Side-chain swaps in an antibody Fv against a sulfur carrier protein

The target is the molybdopterin synthase sulfur carrier subunit of a Planctomycetaceae bacterium.

Target sequence: MFVTIEYFGVPRQKTGVSSDSLSFANSPTSLFDVLTEIAERHTAFGEQCLTGDELSRETIINLNGDQFVRSLDTQVVNGDHILILSTDAGG

Starting Fv: VH: EVQLVESGGGLVQPGGSLRLSCAASGFDLNGYFIHWVRQAPGKGLEWVASILTSVDVTSYADSVKGRFTISADTSKNTAYLQMNSLRAEDTAVYYCARLPEGGFEYFPYFNMAYWGQGTLVTVSS VL: DIQMTQSPSSLSASVGDRVTITCRASQSIYDDLAWYQQKPGSAPSLLIYSASSLQSGVPSRFSGSRSGTDFTLTISSLQPEDFATYYCQQSYSLLPLTFGQGTKVEIK

The predicted pose of the binder on its target:
Amino acid sequence: MFVTIEYFGVPRQKTGVSSDSLSFANSPTSLFDVLTEIAERHTAFGEQCLTGDELSRETIINLNGDQFVRSLDTQVVNGDHILILSTDAGG
Amino acid sequence: EVQLVESGGGLVQPGGSLRLSCAASGFDLNGYFIHWVRQAPGKGLEWVASILTSVDVTSYADSVKGRFTISADTSKNTAYLQMNSLRAEDTAVYYCARLPEGGFEYFPYFNMAYWGQGTLVTVSS
Amino acid sequence: DIQMTQSPSSLSASVGDRVTITCRASQSIYDDLAWYQQKPGSAPSLLIYSASSLQSGVPSRFSGSRSGTDFTLTISSLQPEDFATYYCQQSYSLLPLTFGQGTKVEIK
Repeated sequence: MFVTIEYFGVPRQKTGVSSDSLSFANSPTSLFDVLTEIAERHTAFGEQCLTGDELSRETIINLNGDQFVRSLDTQVVNGDHILILSTDAGG
Repeated sequence: EVQLVESGGGLVQPGGSLRLSCAASGFDLNGYFIHWVRQAPGKGLEWVASILTSVDVTSYADSVKGRFTISADTSKNTAYLQMNSLRAEDTAVYYCARLPEGGFEYFPYFNMAYWGQGTLVTVSS
Repeated sequence: DIQMTQSPSSLSASVGDRVTITCRASQSIYDDLAWYQQKPGSAPSLLIYSASSLQSGVPSRFSGSRSGTDFTLTISSLQPEDFATYYCQQSYSLLPLTFGQGTKVEIK
């Protein structure tokens, strides 16, 4: 299973890249598992954009240009495009 | 055709209240940030408040925090700005707008801007 | 918060002149900047998004560019209908939105 991640604002700053391509053994997988993988690749993202097992208040996620979500139980399938944005400029 | 239409402006005394409406058509406002931006006579643009209804995000400029409340009724596709404890410095044309949300490569509709025509609020004794 | 410092505050130019307006962001915002034109009595209208992308229907004499945190709007050959005030707006972070203070362009 493969997903594409695009980063904007603070998420882009904290990852240092505009996008990632991630793979997972299971389909579907949770948005939490996706964010955990991002945080393992990009420690600064995990420190700024996650608060424990939740998104930080300033971080919002759009799936496929269709809907904004905050629930990390949201299921993600092969070919999904995940947009990670900030409402704030960060520090 | 995407449109935003403001209404509810008028003359009000200091300390009074007014409710502005922003009727959206041609798109579902639930899927986008909706902003209130004001412009005092002869001055620049000043952000007032924003809402993203789908995930319950609201934010306010410091100058209006505690006095203004942004809300939306998705069944009417309409956003609102409740303005309380009005002051002379709140006198402005108030615009509602849907504005660019970054450079989304695959979803260019997030890079578009739509402004209403504005509604004048005058706060004077 | 991101501050946008726009210059000049006003300028006068003749029809046919090349006009350049600048905005500087107080931090990196990548290409996340929009330019607006506002004519008297009207709402702002979008000219440029993503620093350099021309909005549909906007004349090709308008262009935008970025160098680091410095952004430029250029009108290659000023026309009488270009009399307006121009604003930049960062689109990197939407809360708070921040605008430049505006540049009034007057036609001689």

The site spans hydrophobic strand residues (F8, I60, F68, L83, L85), the N64–G65 loop, a short helix bearing R12, and the C-terminal tail around T87. Numbering is sequential along each chain, with no antibody scheme applied. All structures and binding effects here are computed predictions, not experimental measurements. Each variant is built on and compared with the reference, the best design so far.

Variant 1. How do heavy-chain F110H in CDR-H3 and light-chain L94S in CDR-L3 affect binding? Result: Predicted binding is greatly reduced, and the reference stays. Heavy-chain F110 lies against target G65 and F68 in the reference, while light-chain L94 grazes target T87. Both swaps sacrifice hydrophobic surface, a possible cause, but the variant cannot be placed reliably.

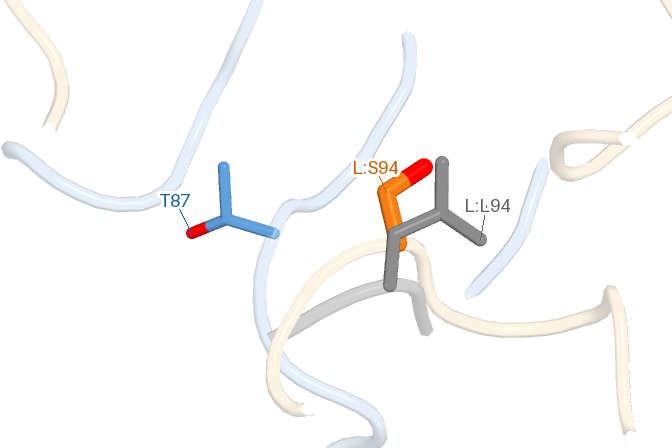
Light-chain L94S near target T87, with the old side chain gray, the new one orange and target residues blue. Dashes in these pictures mark polar contacts in a single prediction; the text counts only contacts that most of the models share.

Variant 2. What follows from heavy-chain L52M in CDR-H2 with light-chain Y92G? Result: The pair is predicted to be deleterious and is dropped. Heavy-chain L52 normally meets target F68, and light-chain Y92 rests on target G9 and hydrogen-bonds to its backbone. Glycine removes that ring entirely, although without a trustworthy pose neither swap can be singled out.

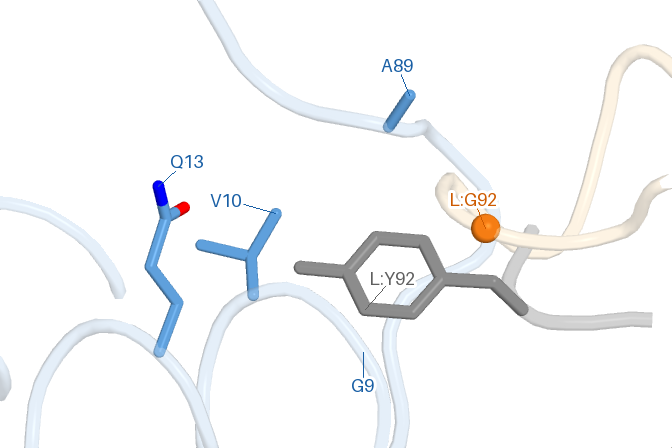
Light-chain Y92G, overlaid on the earlier pose, with target G9, V10, Q13 and A89.

Variant 3. What happens with heavy-chain V57M in CDR-H2 and F107R in CDR-H3? Result: The variant is predicted to bind more tightly and becomes the reference. Heavy-chain M57 settles against target T87, which valine only brushes. Heavy-chain R107 keeps phenylalanine's contacts with target N64 and G65 and loses L83, but adds a hydrogen bond to the N64 backbone and a salt bridge with D66. Longer reach and complementary charge may both contribute.

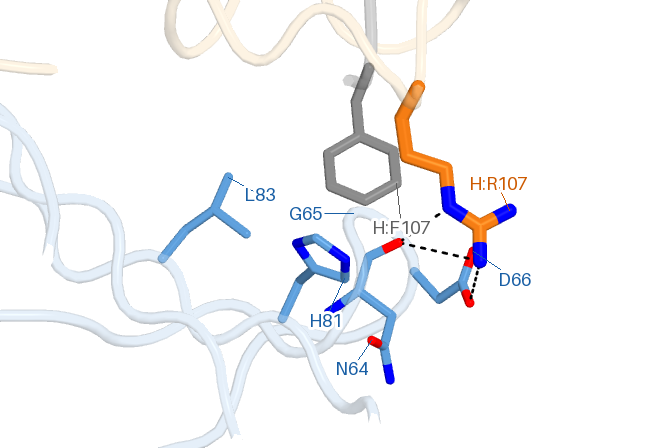
Heavy-chain F107R with target N64, G65, D66, H81 and L83.

Variant 4. How does light-chain Y30D in CDR-L1 fare alone? Result: Predicted affinity decreases, so tyrosine stays. Aspartate forms a salt bridge with target R12 but gives up tyrosine's contact with Q13. Heavy-chain R107 also loses its hydrogen bond, and light-chain Y92 and L94 lose contacts. An exposed charge pair seems a poor substitute for the broad ring.

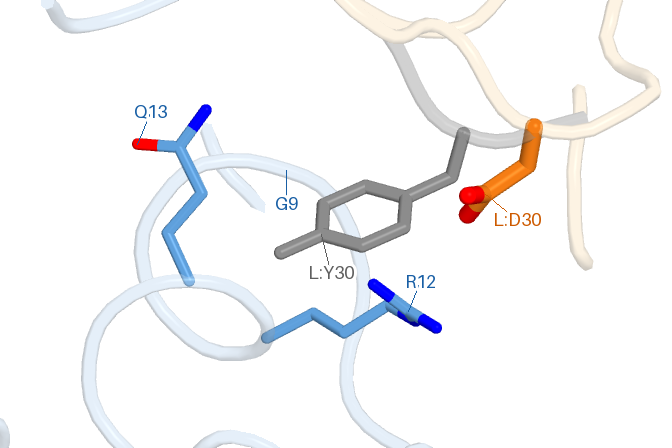
Light-chain Y30D with target G9, R12 and Q13.

Variant 5. What is the effect of heavy-chain F104L with light-chain Y92R? Result: The combination is predicted to be highly damaging and is set aside. In the reference, heavy-chain F104 covers target F8 and L83, and light-chain Y92 touches and hydrogen-bonds to target G9 and V10. Losing two well-seated rings could explain this, but no dependable pose emerges.

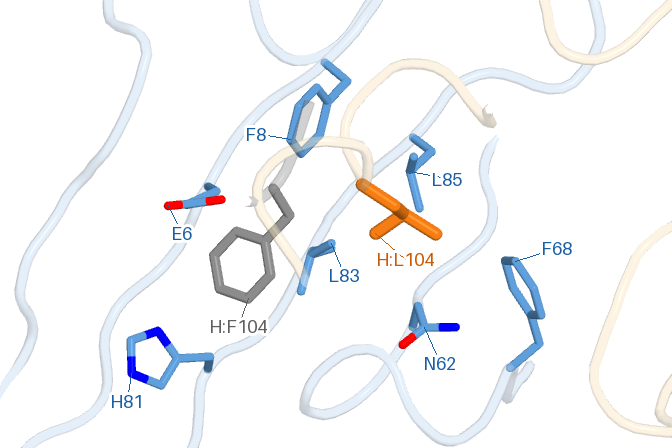
Heavy-chain F104L, overlaid on the earlier pose, with target residues including F8, L83 and L85.

Variant 6. How does binding respond to heavy-chain L52F and light-chain L94M? Result: Much weaker binding is predicted, and both leucines remain. Heavy-chain L52 adjoins target F68, while light-chain L94 now lies along target L85 to T87, with a backbone hydrogen bond to S86. Both swaps are hydrophobic, so shape may matter, though the variant's placement is uncertain.

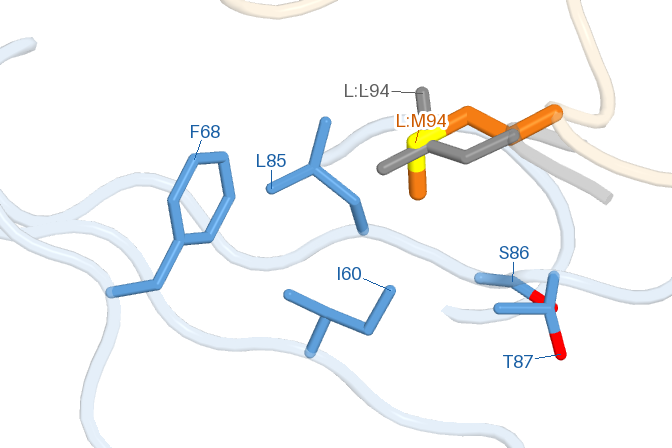
Light-chain L94M with target I60, F68 and L85 to T87.

Variant 7. What do light-chain Y30Q and L94Q do together? Result: Predicted affinity decreases sharply, leaving the reference in place. The original tyrosine lies against target R12 and Q13, and the leucine against L85 to T87. Flexible, polar glutamine may reproduce neither fit, but there is no credible pose to check.

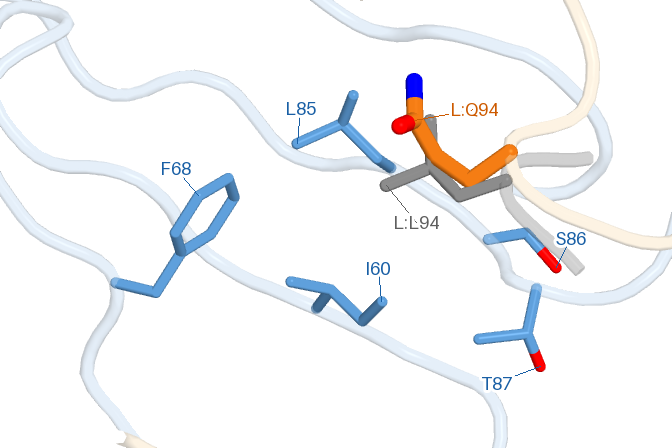
Light-chain L94Q with target I60, F68 and L85 to T87.

Variant 8. What comes of reversing a CDR-H3 charge with heavy-chain E105R? Result: The swap is predicted to be beneficial and is carried forward. Glutamate has no stable contact in the reference and sits near the like-charged target E6 in the starting design. Arginine hydrogen-bonds to the target Y7 backbone and leans on F8. These gains apparently outweigh its closeness to positive target R12 and light-chain Y92's loss of target V10.

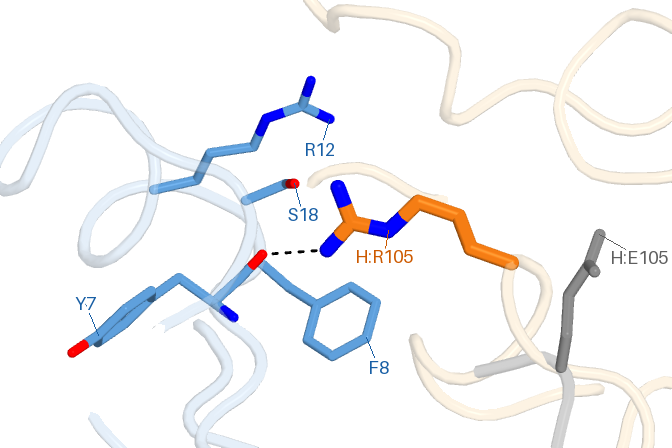
Heavy-chain E105R, with the old binder overlaid on the new pose, beside target Y7, F8, R12 and S18.

Variant 9. How do heavy-chain Y109L and light-chain S93F compare with the reference? Result: The variant is predicted to bind more weakly and is not kept. Neither residue at heavy-chain 109 holds a steady contact. Light-chain F93 reaches target V10 and S86 but forfeits serine's hydrogen bonds to the target D88 and A89 backbone, while light-chain I2 leaves A89. The tail's exposed backbone may prefer a small polar partner.

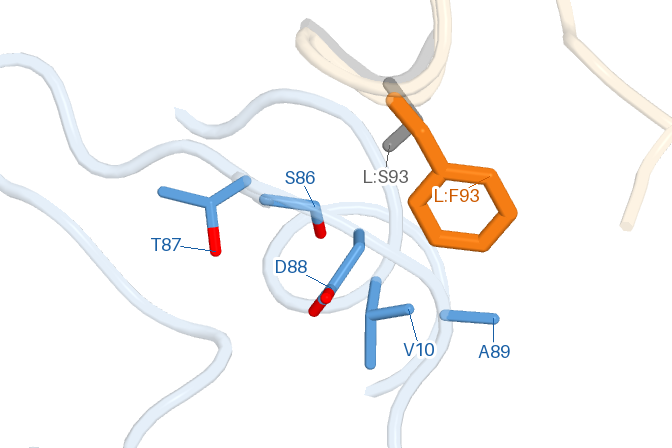
Light-chain S93F with target V10 and S86 to A89.

Variant 10. What does heavy-chain V55I do in CDR-H2? Result: Predicted binding is reduced, so valine is retained. Isoleucine adds target I60 and V69 to the existing F68 and R70 contacts, and its backbone hydrogen-bonds to R70. However, heavy-chain R105 loses target Y7 and F8, and light-chain L94 trades target F68 for I60. The extra bulk may shift the Fv, offsetting the local gain.

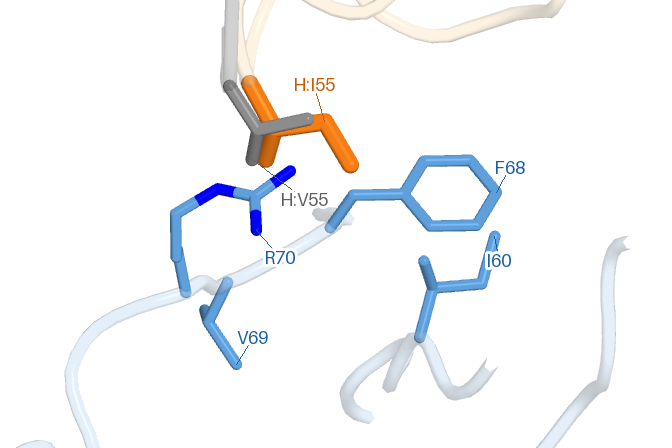
Heavy-chain V55I with target I60, F68, V69 and R70.

Variant 11. What happens when heavy-chain N30S in CDR-H1 accompanies G102F in CDR-H3? Result: Predicted binding is improved, making this the new reference. Heavy-chain 30 has no lasting contact either way. Where glycine only skims target F8 and L85, heavy-chain F102 nestles among F8, N62, G65, L83 and L85, although light-chain S93 loosens its hold on the tail. Filling this largely hydrophobic patch is the likely benefit, but the swaps are not tested separately.

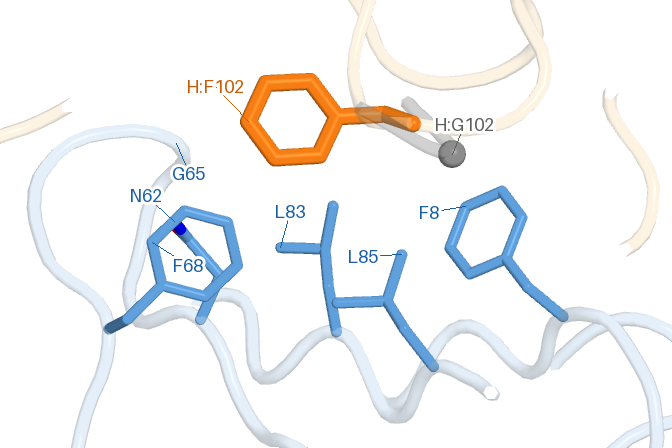
Heavy-chain G102F with target F8, N62, G65, F68, L83 and L85.

Variant 12. How does heavy-chain Y106Q affect binding? Result: This swap is predicted to be strongly deleterious and is discarded. Tyrosine spans target N64, G65 and H81 and hydrogen-bonds to the N64 backbone, whereas glutamine merely grazes target E6. Heavy-chain F102 also loses target L83. The ring probably both covers the surface and positions the hydrogen bond.

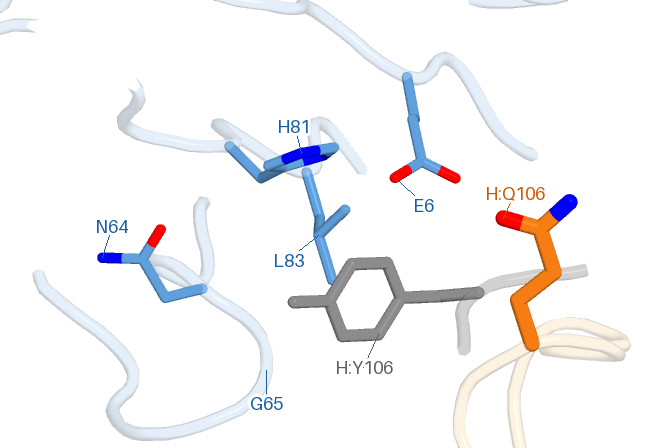
Heavy-chain Y106Q with target E6, N64, G65, H81 and L83.

Variant 13. What follows from light-chain Y30D with S91H? Result: Predicted affinity decreases steeply, and the reference holds. Aspartate again trades ring contact with target R12 for a salt bridge, and neither residue at light-chain 91 steadily meets the target. Heavy-chain F102 loses target N62 and L83, and light-chain L94 loses target L85, suggesting a disturbed hydrophobic center.

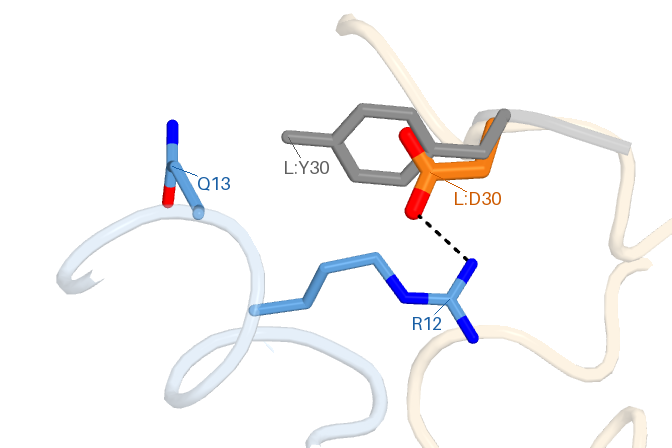
Light-chain Y30D with target R12 and Q13.

Variant 14. How do heavy-chain G31D and light-chain L94I fare? Result: The variant is predicted to bind far more weakly, so neither swap is adopted. Heavy-chain D31 only brushes target F68, as glycine does, and the acidic D66. Light-chain I94 loses target L85, and its backbone hydrogen bond moves from S86 to T87. Heavy-chain F33 and E101 leave target F68. The altered fit seems to outweigh a new salt bridge between heavy-chain D56 and target R70.

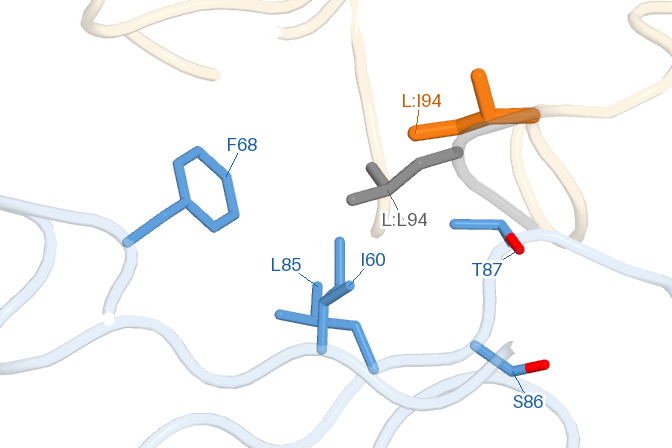
Light-chain L94I with target I60, F68 and L85 to T87.

Variant 15. What is the effect of heavy-chain F102I with light-chain L94Y? Result: Together they are predicted to be very damaging, and the reference stands. Heavy-chain I102 keeps only a glancing contact with target F8, abandoning N62, G65, L83 and L85. Light-chain Y94 still meets target L85 but loses the backbone hydrogen bond to S86. Either loss could be responsible.

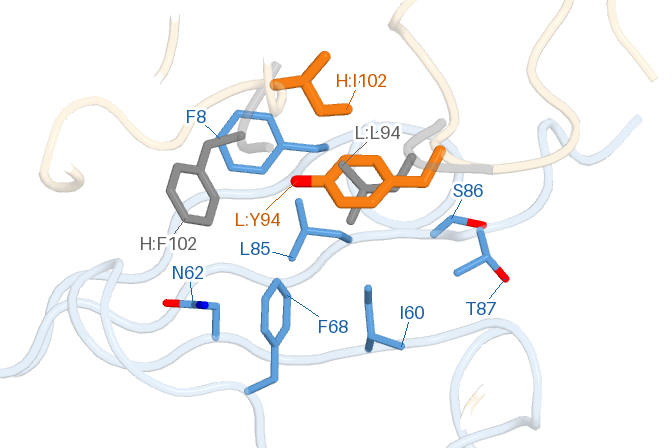
Light-chain L94Y and heavy-chain F102I with target residues including F8, N62, L85 and S86.

Variant 16. How does light-chain Y30D behave alone in the current reference? Result: Predicted binding is markedly reduced, and tyrosine is kept. Here aspartate makes no steady contact, even with target R12. Heavy-chain G31 and Y32 gain contacts with target F68 and D66 respectively, while heavy-chain V55 and E101 lose F68. The tyrosine may help fix the Fv's orientation.

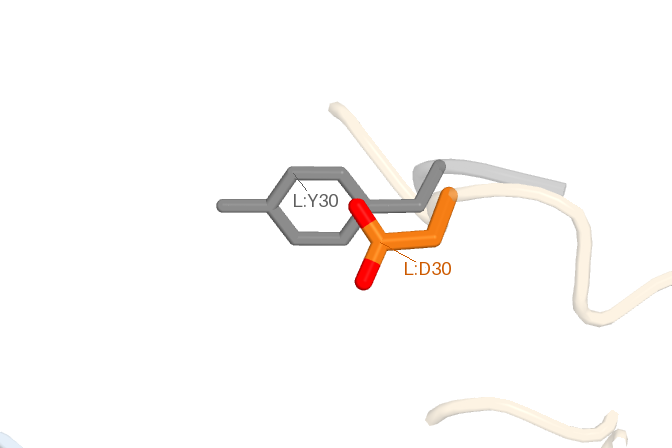
Light-chain Y30D, with the old binder overlaid on the new pose and no target residue near enough to draw.

Variant 17. What do heavy-chain F33L in CDR-H1 and light-chain Y30W do? Result: Predicted affinity decreases substantially, and the pair is left out. Tryptophan preserves the contact with target R12, but heavy-chain L33 lacks phenylalanine's contact with target F68. Heavy-chain F102 also loses target N62, and light-chain L94 loses target L85. Removing the ring beside F68 is a plausible cause, though tryptophan's bulk may contribute.

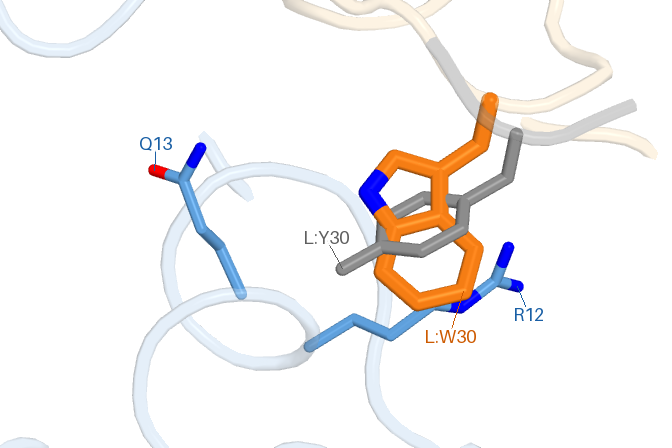
Light-chain Y30W with target R12 and Q13.

The best design is variant 11, carrying heavy-chain N30S, V57M, G102F, E105R and F107R. It is predicted to bind much more tightly than the starting Fv, with moderate confidence in its interface.

Final Fv: VH: EVQLVESGGGLVQPGGSLRLSCAASGFDLSGYFIHWVRQAPGKGLEWVASILTSVDMTSYADSVKGRFTISADTSKNTAYLQMNSLRAEDTAVYYCARLPEFGFRYRPYFNMAYWGQGTLVTVSS VL: DIQMTQSPSSLSASVGDRVTITCRASQSIYDDLAWYQQKPGSAPSLLIYSASSLQSGVPSRFSGSRSGTDFTLTISSLQPEDFATYYCQQSYSLLPLTFGQGTKVEIK

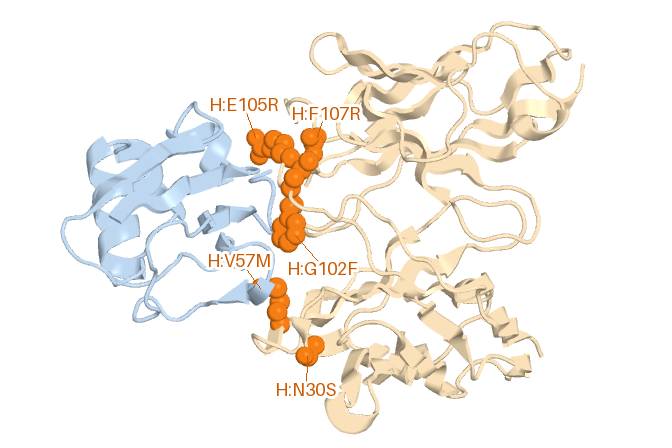
The final complex, with the target pale blue, the binder pale orange and side chains that differ from the start as orange spheres.

The predictions favor a large aromatic at heavy-chain 102, over target F8, L83 and L85, and tyrosine at heavy-chain 106, against target N64, G65 and H81. Heavy-chain F33, L52 and V55 supply hydrophobic cover for target F68. Arginines at heavy-chain 105 and 107 and methionine at 57 arrive with predicted gains, but their contacts do not persist in the final model, so their roles are less certain.

On the light chain, the predictions favor Y30 against target R12, Y92 against G9, a small hydrogen-bonding S93 along the tail, and L94 and L95 beside target L85 to T87. Every variant replacing light-chain Y92 or L94 is predicted to bind more weakly, though each carries a second swap. The predictions argue against stripping rings from the interface, trading light-chain Y30 for an acid, and adding bulk at heavy-chain 55 or light-chain 93, where new contacts come with losses.